Designing a minibinder for a Physcomitrium patens BTB domain protein

The starting design is a minibinder of 87 residues in four helices. It sits against its target, a potassium channel tetramerisation-type BTB domain-containing protein from Physcomitrium patens. All the structures and binding outcomes described here come from computation, and none has been measured.

Starting binder: SEKEDAKFLSKMMKKMLKAVAKNDMKKLSKLMDKTFKRFGLGDLKKKAKKIMNRKLKYIMKNMSKSQKKNMFRAAFGSMLDELAEND

Target: MGNCCCGCKKWNKHVRFNVGGAKFDTTFGTVTRRGKDRTNLLALMVTKRWCCRRRRGLKRLTTIYSNAETFIDRDGTHFRHILNWLRDGDGVVPELDAASYRALLKEAEYYRLDKMVKAIWEVLNPTMEYVAKN

This is the structural model for those sequences.
Amino acid sequence: MGNCCCGCKKWNKHVRFNVGGAKFDTTFGTVTRRGKDRTNLLALMVTKRWCCRRRRGLKRLTTIYSNAETFIDRDGTHFRHILNWLRDGDGVVPELDAASYRALLKEAEYYRLDKMVKAIWEVLNPTMEYVAKN
Amino acid sequence: SEKEDAKFLSKMMKKMLKAVAKNDMKKLSKLMDKTFKRFGLGDLKKKAKKIMNRKLKYIMKNMSKSQKKNMFRAAFGSMLDELAEND
């Protein structure tokens, strides 16, 4: 449970990503599936207890190292689809060509979105059953 | 100066990212100590390491070097936020 000095609910807390230069805005609730998935890498990256009050003694360091935006050194081309899957929940996979599905599959695997990986893999292999990688 | 501080931190972050990618936690710990000492935060070293240890336990087995680096960047910023909050 996160504490917020601004009184806002944790699920509505604003979260910003910079994925390879592409910028995205979302919420803590989206990234964690409102608590249903706290183990994916995006959820782990944004688990912070930022408060609007800032201790003066750390200003020198925190001024230089900002955490207002979570930078991810990855290709951001398909990141919108990652966020939309997290927003809309299970079973919503975008209509894409095969090359884009393969690229998106790699990103879903990278962020450890196991259910999304399964959904995309099944689109690409409709006659086969997905076997989770470990 | 502010420029010198930024240059130091940029170099130290590069070294810390390499250490975490190699699972070299002893070197990571020393680099964190050096960084905190440089900014006059030596009294917070123990607390900072406790916070980072908790956050880094979610850097799971079988994470790639890229995943570890991205996770460390996020964890380091979050640790600084938590230190600022608890003061």
């Amino acid at each position: 449970m996160g504490n917020c000095c601004c009184g806002c609910k944790k699920w509505n807390k604003h979260v910003r990503f910079n994925v390879g230069g592409a910028k995205f805005d979302t919420t803590f609730g989206t990234v964690t599936r409102r608590g249903k998935d706290r183990t994916n890498l995006l959820a782990l990256m944004v688990t912070k207890r930022w408060c609007c009050r800032r201790r003066r003694g750390l200003k020198r360091l925190t001024t230089i190292y900002s955490n207002a935006e979570t930078f991810i050194d990855r290709d951001g081309t398909h990141f919108r689809h990652i966020l939309n899957w997290l927003r809309d929940g299970d079973g919503v996979v975008p209509e894409l060509d095969a090359a884009s599905y393969r690229a998106l599959l790699k990103e879903a695997e990278y962020y450890r979105l196991d259910k999304m990986v399964k959904a995309i893999w099944e689109v690409l292999n409709p006659t086969m059953e997905y076997v989770a990688k470990n | 100066s502010e420029k010198e501080d930024a240059k130091f931190l940029s170099k130290m972050m590069k070294k810390m990212l390499k250490a975490v990618a190699k699972n070299d936690m002893k070197k990571l710990s020393k680099l964190m100590d050096k960084t905190f000492k440089r900014f006059g935060l030596g009294d917070l070293k123990k607390k900072a390491k406790k916070i980072m240890n908790r956050k880094l336990k979610y850097i799971m087995k079988n994470m790639s070097k890229s995943q570890k680096k991205n996770m460390f960047r996020a964890a380091f910023g979050s640790m600084l936020d938590e230190l600022a909050e608890n003061d």

Binder residues L9, F39, L41, F76 and L80 gather along a target helix that presents L58, L61, I64 and Y65, while binder D5 forms a salt bridge with target R60. From helix 4, binder M71 and A74 cover the patch formed by target L44 and M45. Binder S66, Q67 and N70 hydrogen-bond to target Y110.

Each mutant is made from the template, meaning the best design so far, and every change is in the binder.

Is complex formation with the target favoured or disfavoured by F76→S?

Prediction: Disfavoured. In helix 4, binder F76 rests against target Y65, and with serine there the model cannot place the binder reliably. A small polar side chain is probably a poor substitute for a ring that covers the tyrosine.

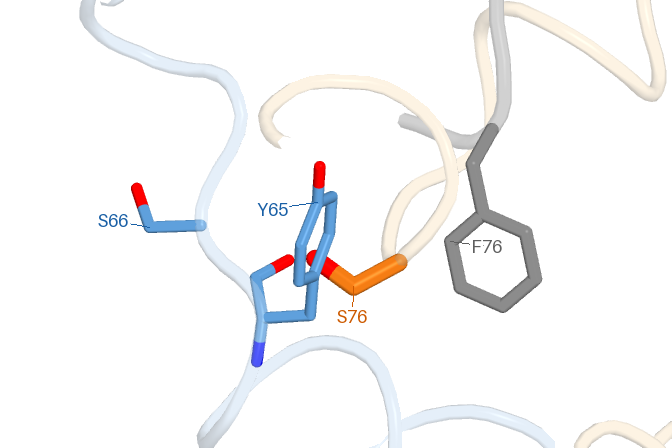
F76→S overlaid on the template's pose near target Y65 and S66, with the old side chain gray, the new one orange and target residues blue. Each close-up shows one of several predicted models, with close polar atoms joined by dashes; the discussion ignores those that don't recur across predictions.

Is the mutant with M60→Y and G77→R expected to be a stronger binder?

Prediction: No, a weaker one. Binder M60 only grazes target R112, and binder G77 lies just within reach of target Y65 and N67. The mutant has no dependable placement. Arginine may be too large for the space glycine occupies, though either change could be responsible.

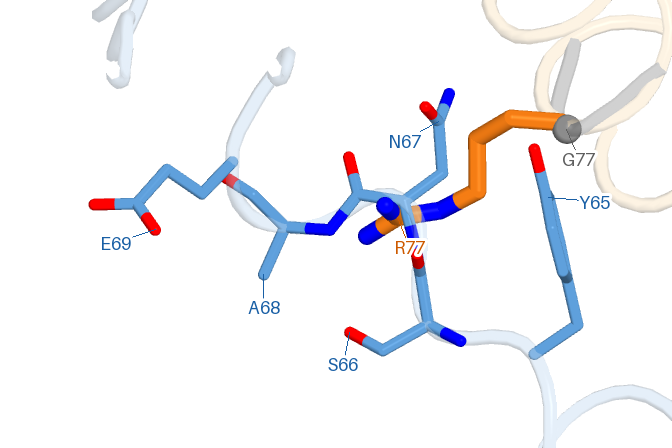
G77→R overlaid on the template's pose, beside target residues Y65 through E69.

Gain, loss or no change from D81→M?

Prediction: Loss. Binder D81, in helix 4, lies against target W50 and hydrogen-bonds to target N67. Methionine could offer the tryptophan a nonpolar surface but is a poor hydrogen-bond partner, which may be why no clear complex emerges.

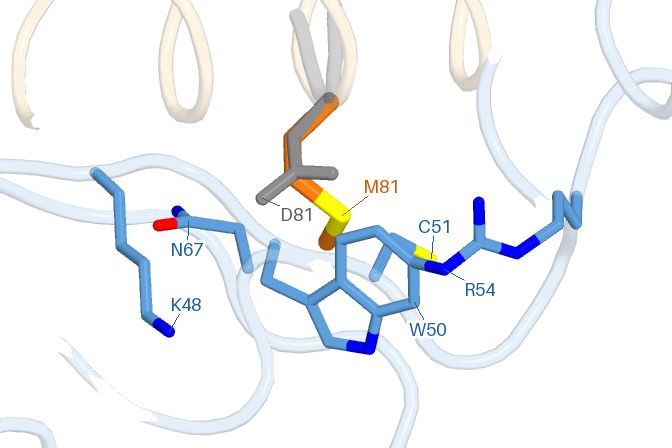
D81→M overlaid on the template's pose, with target K48, W50 and N67.

Does R54→E reduce the binder's predicted affinity for the target?

Prediction: Yes, it reduces it. Binder R54, in helix 3, has no lasting contact with the target, so contacts do not explain why the mutant's position becomes uncertain. Reversing a charge might disturb the binder's own helices.

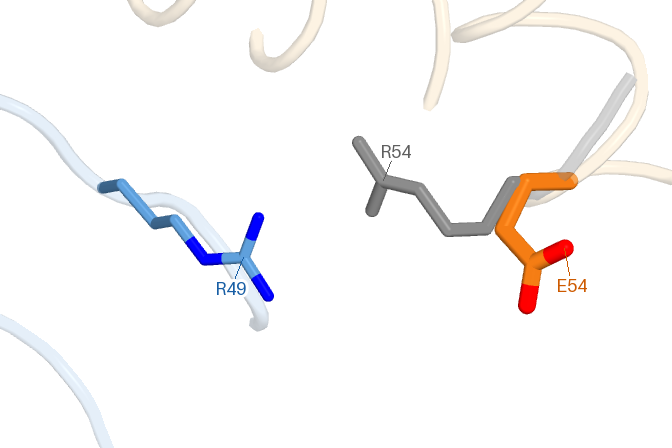
R54→E overlaid on the template's pose, with target R49.

If you try S66→Y with L83→V, what outcome for binding do you anticipate?

Prediction: A decline. Binder S66, in the loop before helix 4, hydrogen-bonds to target Y110 through both backbone and side chain, while binder L83 just brushes target L58. The mutant finds no settled arrangement. The serine seems to have more to lose, but this pair cannot separate the effects.

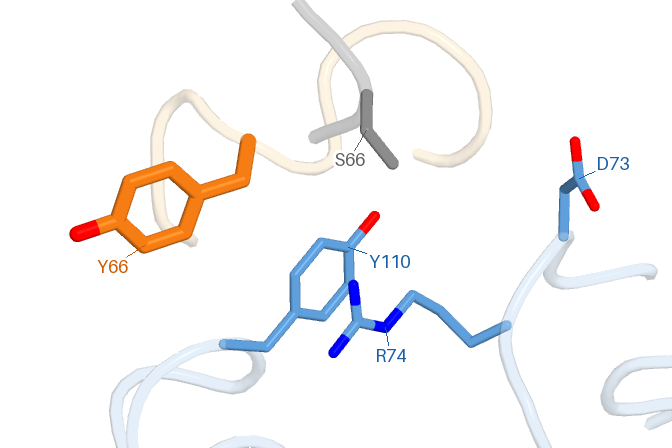
S66→Y overlaid on the template's pose, with target D73, R74 and Y110.

Do K3→E and M71→A together favour or disfavour complex formation?

Prediction: They disfavour it. Binder K3 has no regular target partner, whereas binder M71 lies across target L44 and M45. Alanine is probably too short to cover that nonpolar patch, although the charge reversal may also contribute to the mutant's ill-defined placement.

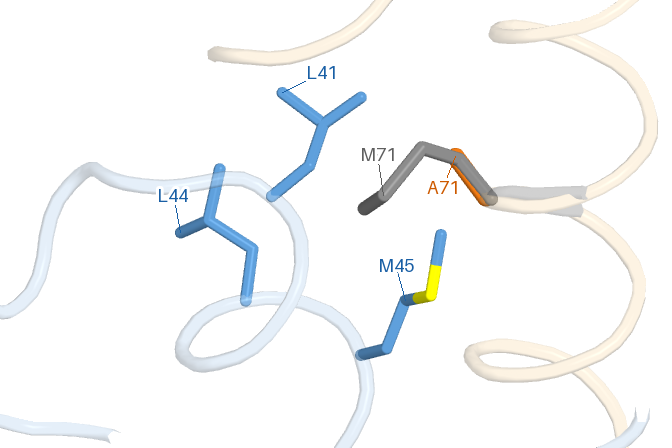
M71→A overlaid on the template's pose, with target L41, L44 and M45.

Is the mutant with R73→I and G77→K modelled as a stronger binder?

Prediction: No, it is weaker. Binder R73 leans on target F71 and makes a backbone hydrogen bond to target Y65, which binder G77 also skims. The mutant's binding position is unresolved. Again a long, charged side chain replaces G77, hinting at crowding, but the isoleucine's part is unknown.

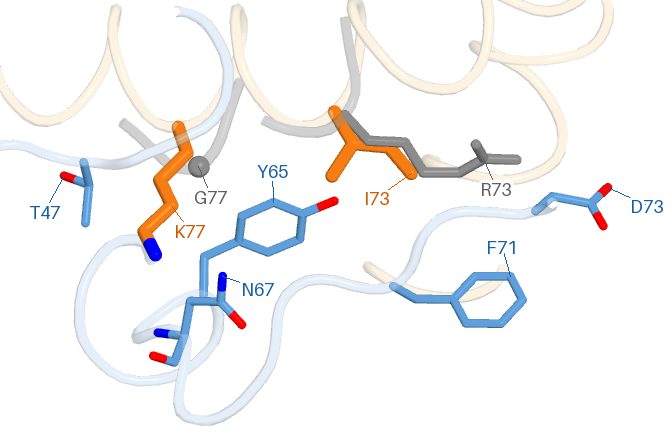
G77→K and R73→I, with target T47, Y65, N67, F71 and D73.

Gain, loss or no change from S66→Y alone?

Prediction: Loss. Even with binder L83 intact, the model no longer settles on a complex, so this change is enough to do harm. A bulky tyrosine probably cannot reproduce the close hydrogen bonding of binder S66 to target Y110.

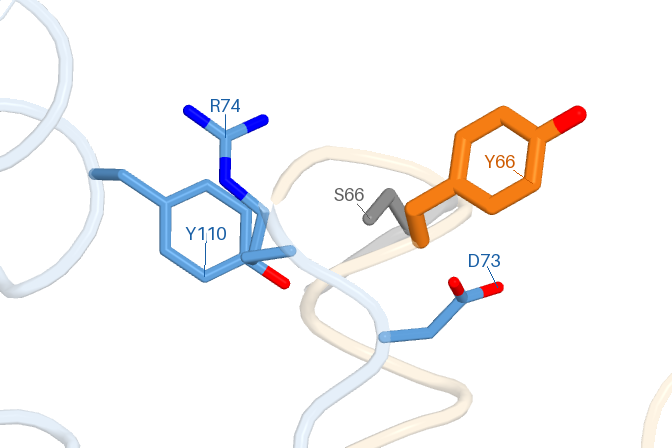
The single change S66→Y overlaid on the template's pose, with target D73, R74 and Y110.

Does L9→F reduce the binder's computed affinity?

Prediction: No, it raises it. In helix 1, binder F9 meets the same target residues as the leucine, L61, I64 and Y65, and its larger ring plausibly covers them more fully. The binder also shifts. Its F36 now reaches target L61, its G40 backbone hydrogen-bonds to target R55, and its S66 bonds to the backbone of target D73.

In exchange, binder L44 leaves target L58, binder Y58 leaves target L44, and the binder S66 backbone releases target Y110. This mutant becomes the template.

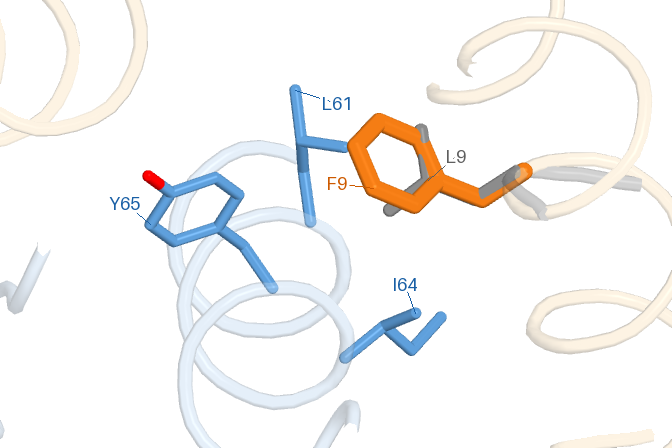
L9→F, with the old binder overlaid on the new pose beside target L61, I64 and Y65.

What would you anticipate for binding from L41→W with A74→M?

Prediction: A steep decline. Binder L41 fits against target G57 and L58, and binder A74 against target L44. Both replacements are nonpolar but larger, and no convincing complex results. One or both sites probably lack room for the extra bulk.

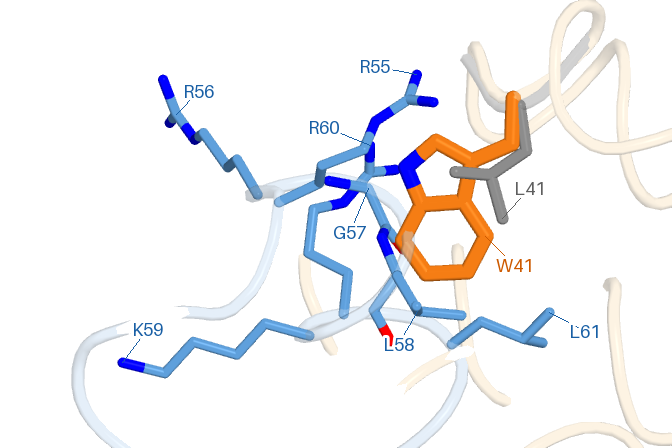
L41→W overlaid on the template's pose, beside target residues R55 through L61.

Is complex formation favoured or disfavoured by R38→H with Q67→N?

Prediction: Favoured. Binder R38 holds a positive charge near target R60, and the mostly neutral histidine, which keeps no target contact, plausibly relieves that repulsion. Binder Q67 has no stable partner in this template, while the shorter N67 lightly meets target D73 and Y110. Either change could supply the benefit.

Elsewhere, binder D5 moves its packing from target I64 to R60, binder A6 reaches target I64, binder I59 meets target L44, and binder S66 lets go of target D73. Both changes enter the template.

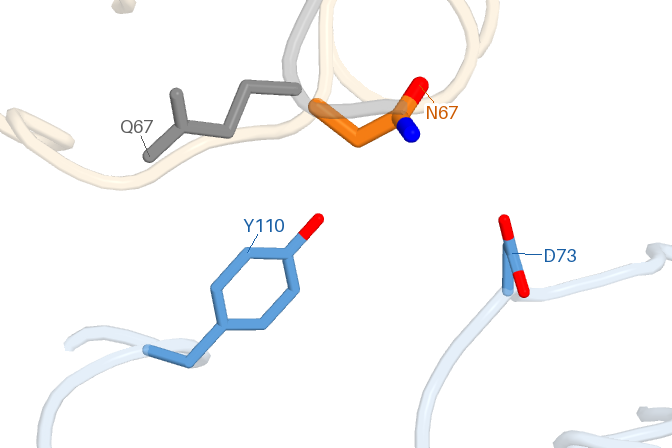
Q67→N, with target D73 and Y110.

Is the mutant with E2→A and N67→A expected to bind more strongly?

Prediction: No, more weakly. Binder position 2 gives up its light touch on target R60 and I64, and position 67 loses target D73 while still brushing Y110. Binder D5 returns to target I64, and binder A6 and I59 lose their new packing. Contacts gained from binder M13 to target Y65 and from binder S66 to target D73 apparently do not compensate. One or both polar side chains may help position the binder.

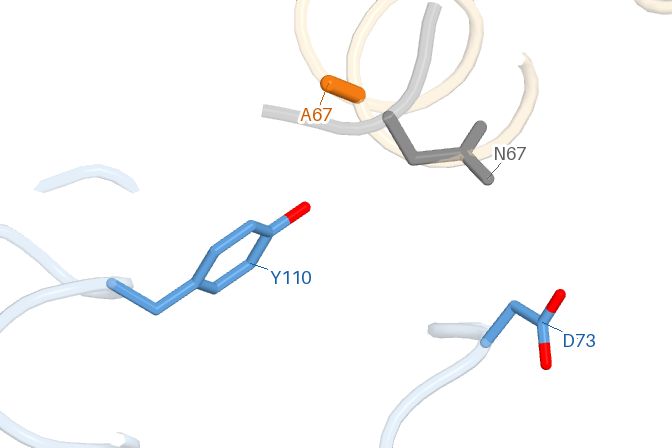
N67→A, with target D73 and Y110.

Gain, loss or no change from G77→M with A84→I?

Prediction: A large loss. Binder G77 sits close to target L44, M45, T47 and Y65. Binder A84 nestles against target W50, its backbone hydrogen-bonded to target R54. The mutant cannot be placed with confidence, perhaps because added bulk at either site holds helix 4 off the surface.

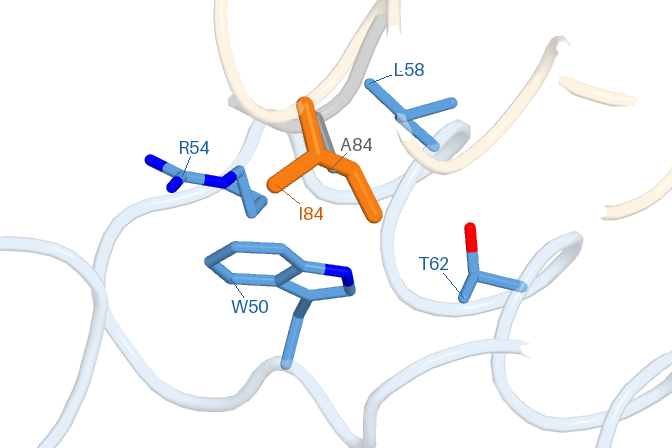
A84→I overlaid on the template's pose, with target W50, R54, L58 and T62.

Do D5→E and L41→Q reduce the modelled affinity?

Prediction: Yes, sharply. Binder D5 has the salt bridge to target R60, binder L41 covers target G57 and L58, and replacing both leaves the complex undefined. Glutamate keeps the charge but alters its reach, while glutamine brings a polar group to a nonpolar contact. Together with the tryptophan mutant, this suggests that leucine's size and character suit position 41, though neither mutant tests it alone.

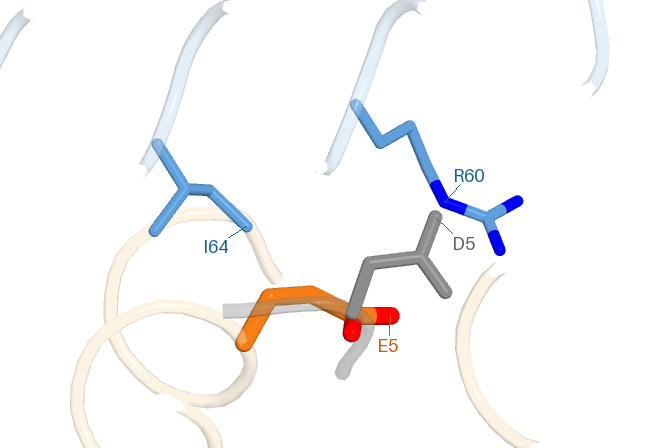
D5→E, with target R60 and I64.

If you try L44→K in the binder, how do you expect binding to respond?

Prediction: With a decline. Binder L44, in helix 3, lightly touches target R55, and the lysine keeps no such contact, possibly because the positive charges repel. Binder M63 also loses its packing with target R112, and that of binder D5 slips from target R60 to I64.

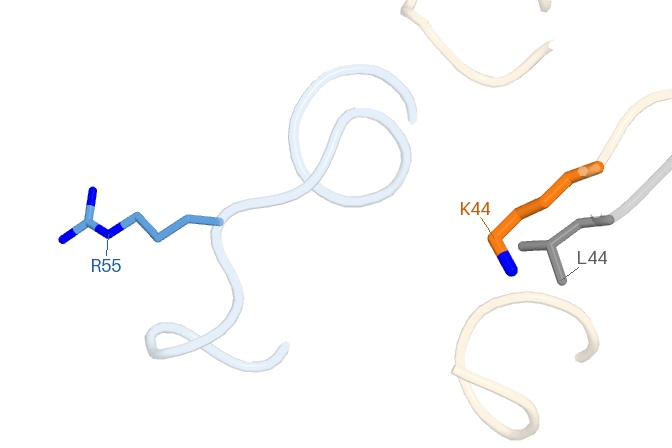
L44→K, with target R55.

Do N23→G and R73→I favour or disfavour complex formation?

Prediction: They favour it. Binder position 23, in a loop, has no persistent target contact either way. At binder position 73, isoleucine gives up arginine's packing and hydrogen bond with target F71, keeps the backbone bond to target Y65, and settles against target M45. Hydrogen bonds also appear from binder N67 to target D73 and from binder D81 to target T47.

The nonpolar match with methionine is a plausible cause, although the glycine may contribute. The result also casts suspicion on G77→K in the earlier pairing with R73→I, albeit on a different template. N23→G and R73→I are both carried forward.

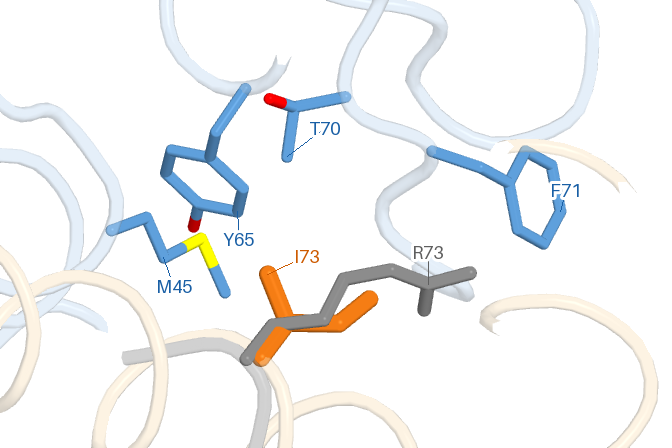
R73→I, with target M45, Y65, T70 and F71.

Is the mutant with N67→R and A74→W computed to be a stronger binder?

Prediction: No, a far weaker one. Binder N67 hydrogen-bonds to target D73, and binder A74 sits just off target L41, L44 and M45. Arginine could in principle pair with the aspartate, yet no reliable complex appears. Both mutants that enlarge A74 fare very poorly, which suggests crowding there without clearing the arginine.

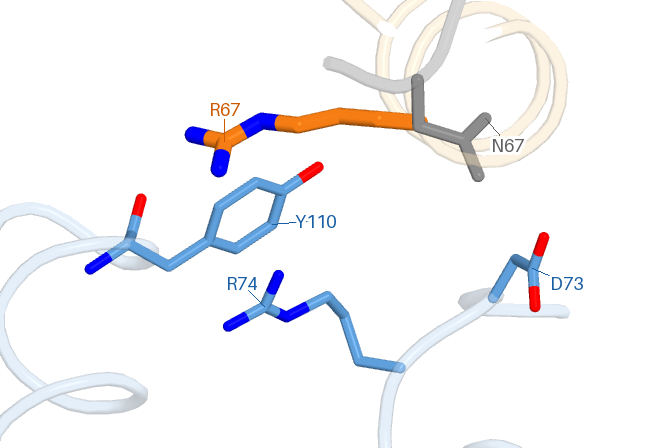
N67→R overlaid on the template's pose, with target D73, R74 and Y110.

Gain, loss or no change from I73→R with G77→K?

Prediction: A large loss. The isoleucine against target M45 is removed, and lysine enters where binder G77 skims target L44 through T47 and Y65. The binder's placement becomes uncertain. Since earlier templates accommodate R73, the lysine is the likelier source of so large a drop.

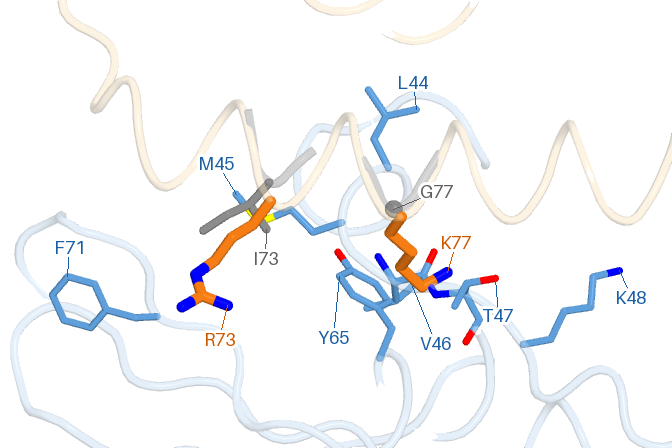
G77→K and I73→R overlaid on the template's pose, with target L44 through K48, Y65 and F71.

The best design overall carries L9→F, N23→G, R38→H, Q67→N and R73→I. It is predicted to bind far better than the starting design, and its interface is modelled with confidence.

Final binder: SEKEDAKFFSKMMKKMLKAVAKGDMKKLSKLMDKTFKHFGLGDLKKKAKKIMNRKLKYIMKNMSKSNKKNMFIAAFGSMLDELAEND

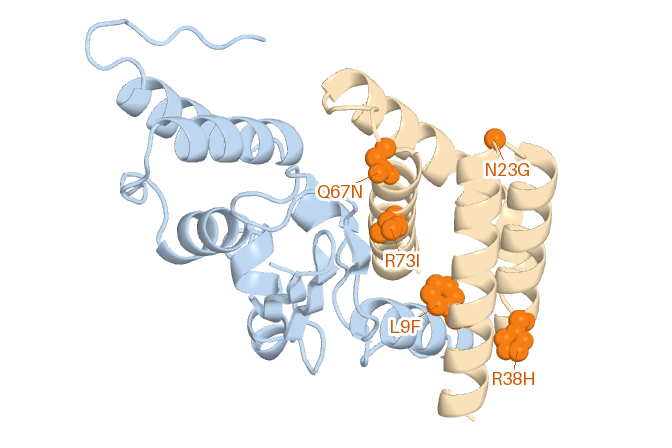
The whole final complex, with the target pale blue, the binder pale orange and side chains that differ from the start as orange spheres.

What does this target want from a binder? The predictions favour nonpolar cover for target L58, L61, I64 and Y65, supplied by binder F9, F36, F39, L41, F76 and L80. Single changes give the clearest evidence: phenylalanine does better than leucine at position 9 and better than serine at 76. Binder I59, M63 and I73 extend the nonpolar cover to target L44 and M45.

Around these patches, the predictions favour compact polar side chains with matching partners. Binder D5 pairs with target R60, and binder D43 with target R55. Binder N67 and N70 hydrogen-bond to target D73, with N70 also reaching target Y110, while binder D81 engages target R38, T47 and W50.

The predictions disfavour methionine at binder position 81, tyrosine at 66 and, for unclear reasons, glutamate at 54. They also argue against positive charge facing the target's arginines, as at binder position 44 and perhaps 38. Finally, they favour keeping binder A74, G77 and A84 small. These positions are only tested in paired changes, but every mutant that enlarges one does worse, suggesting that helix 4 needs to lie close against the target.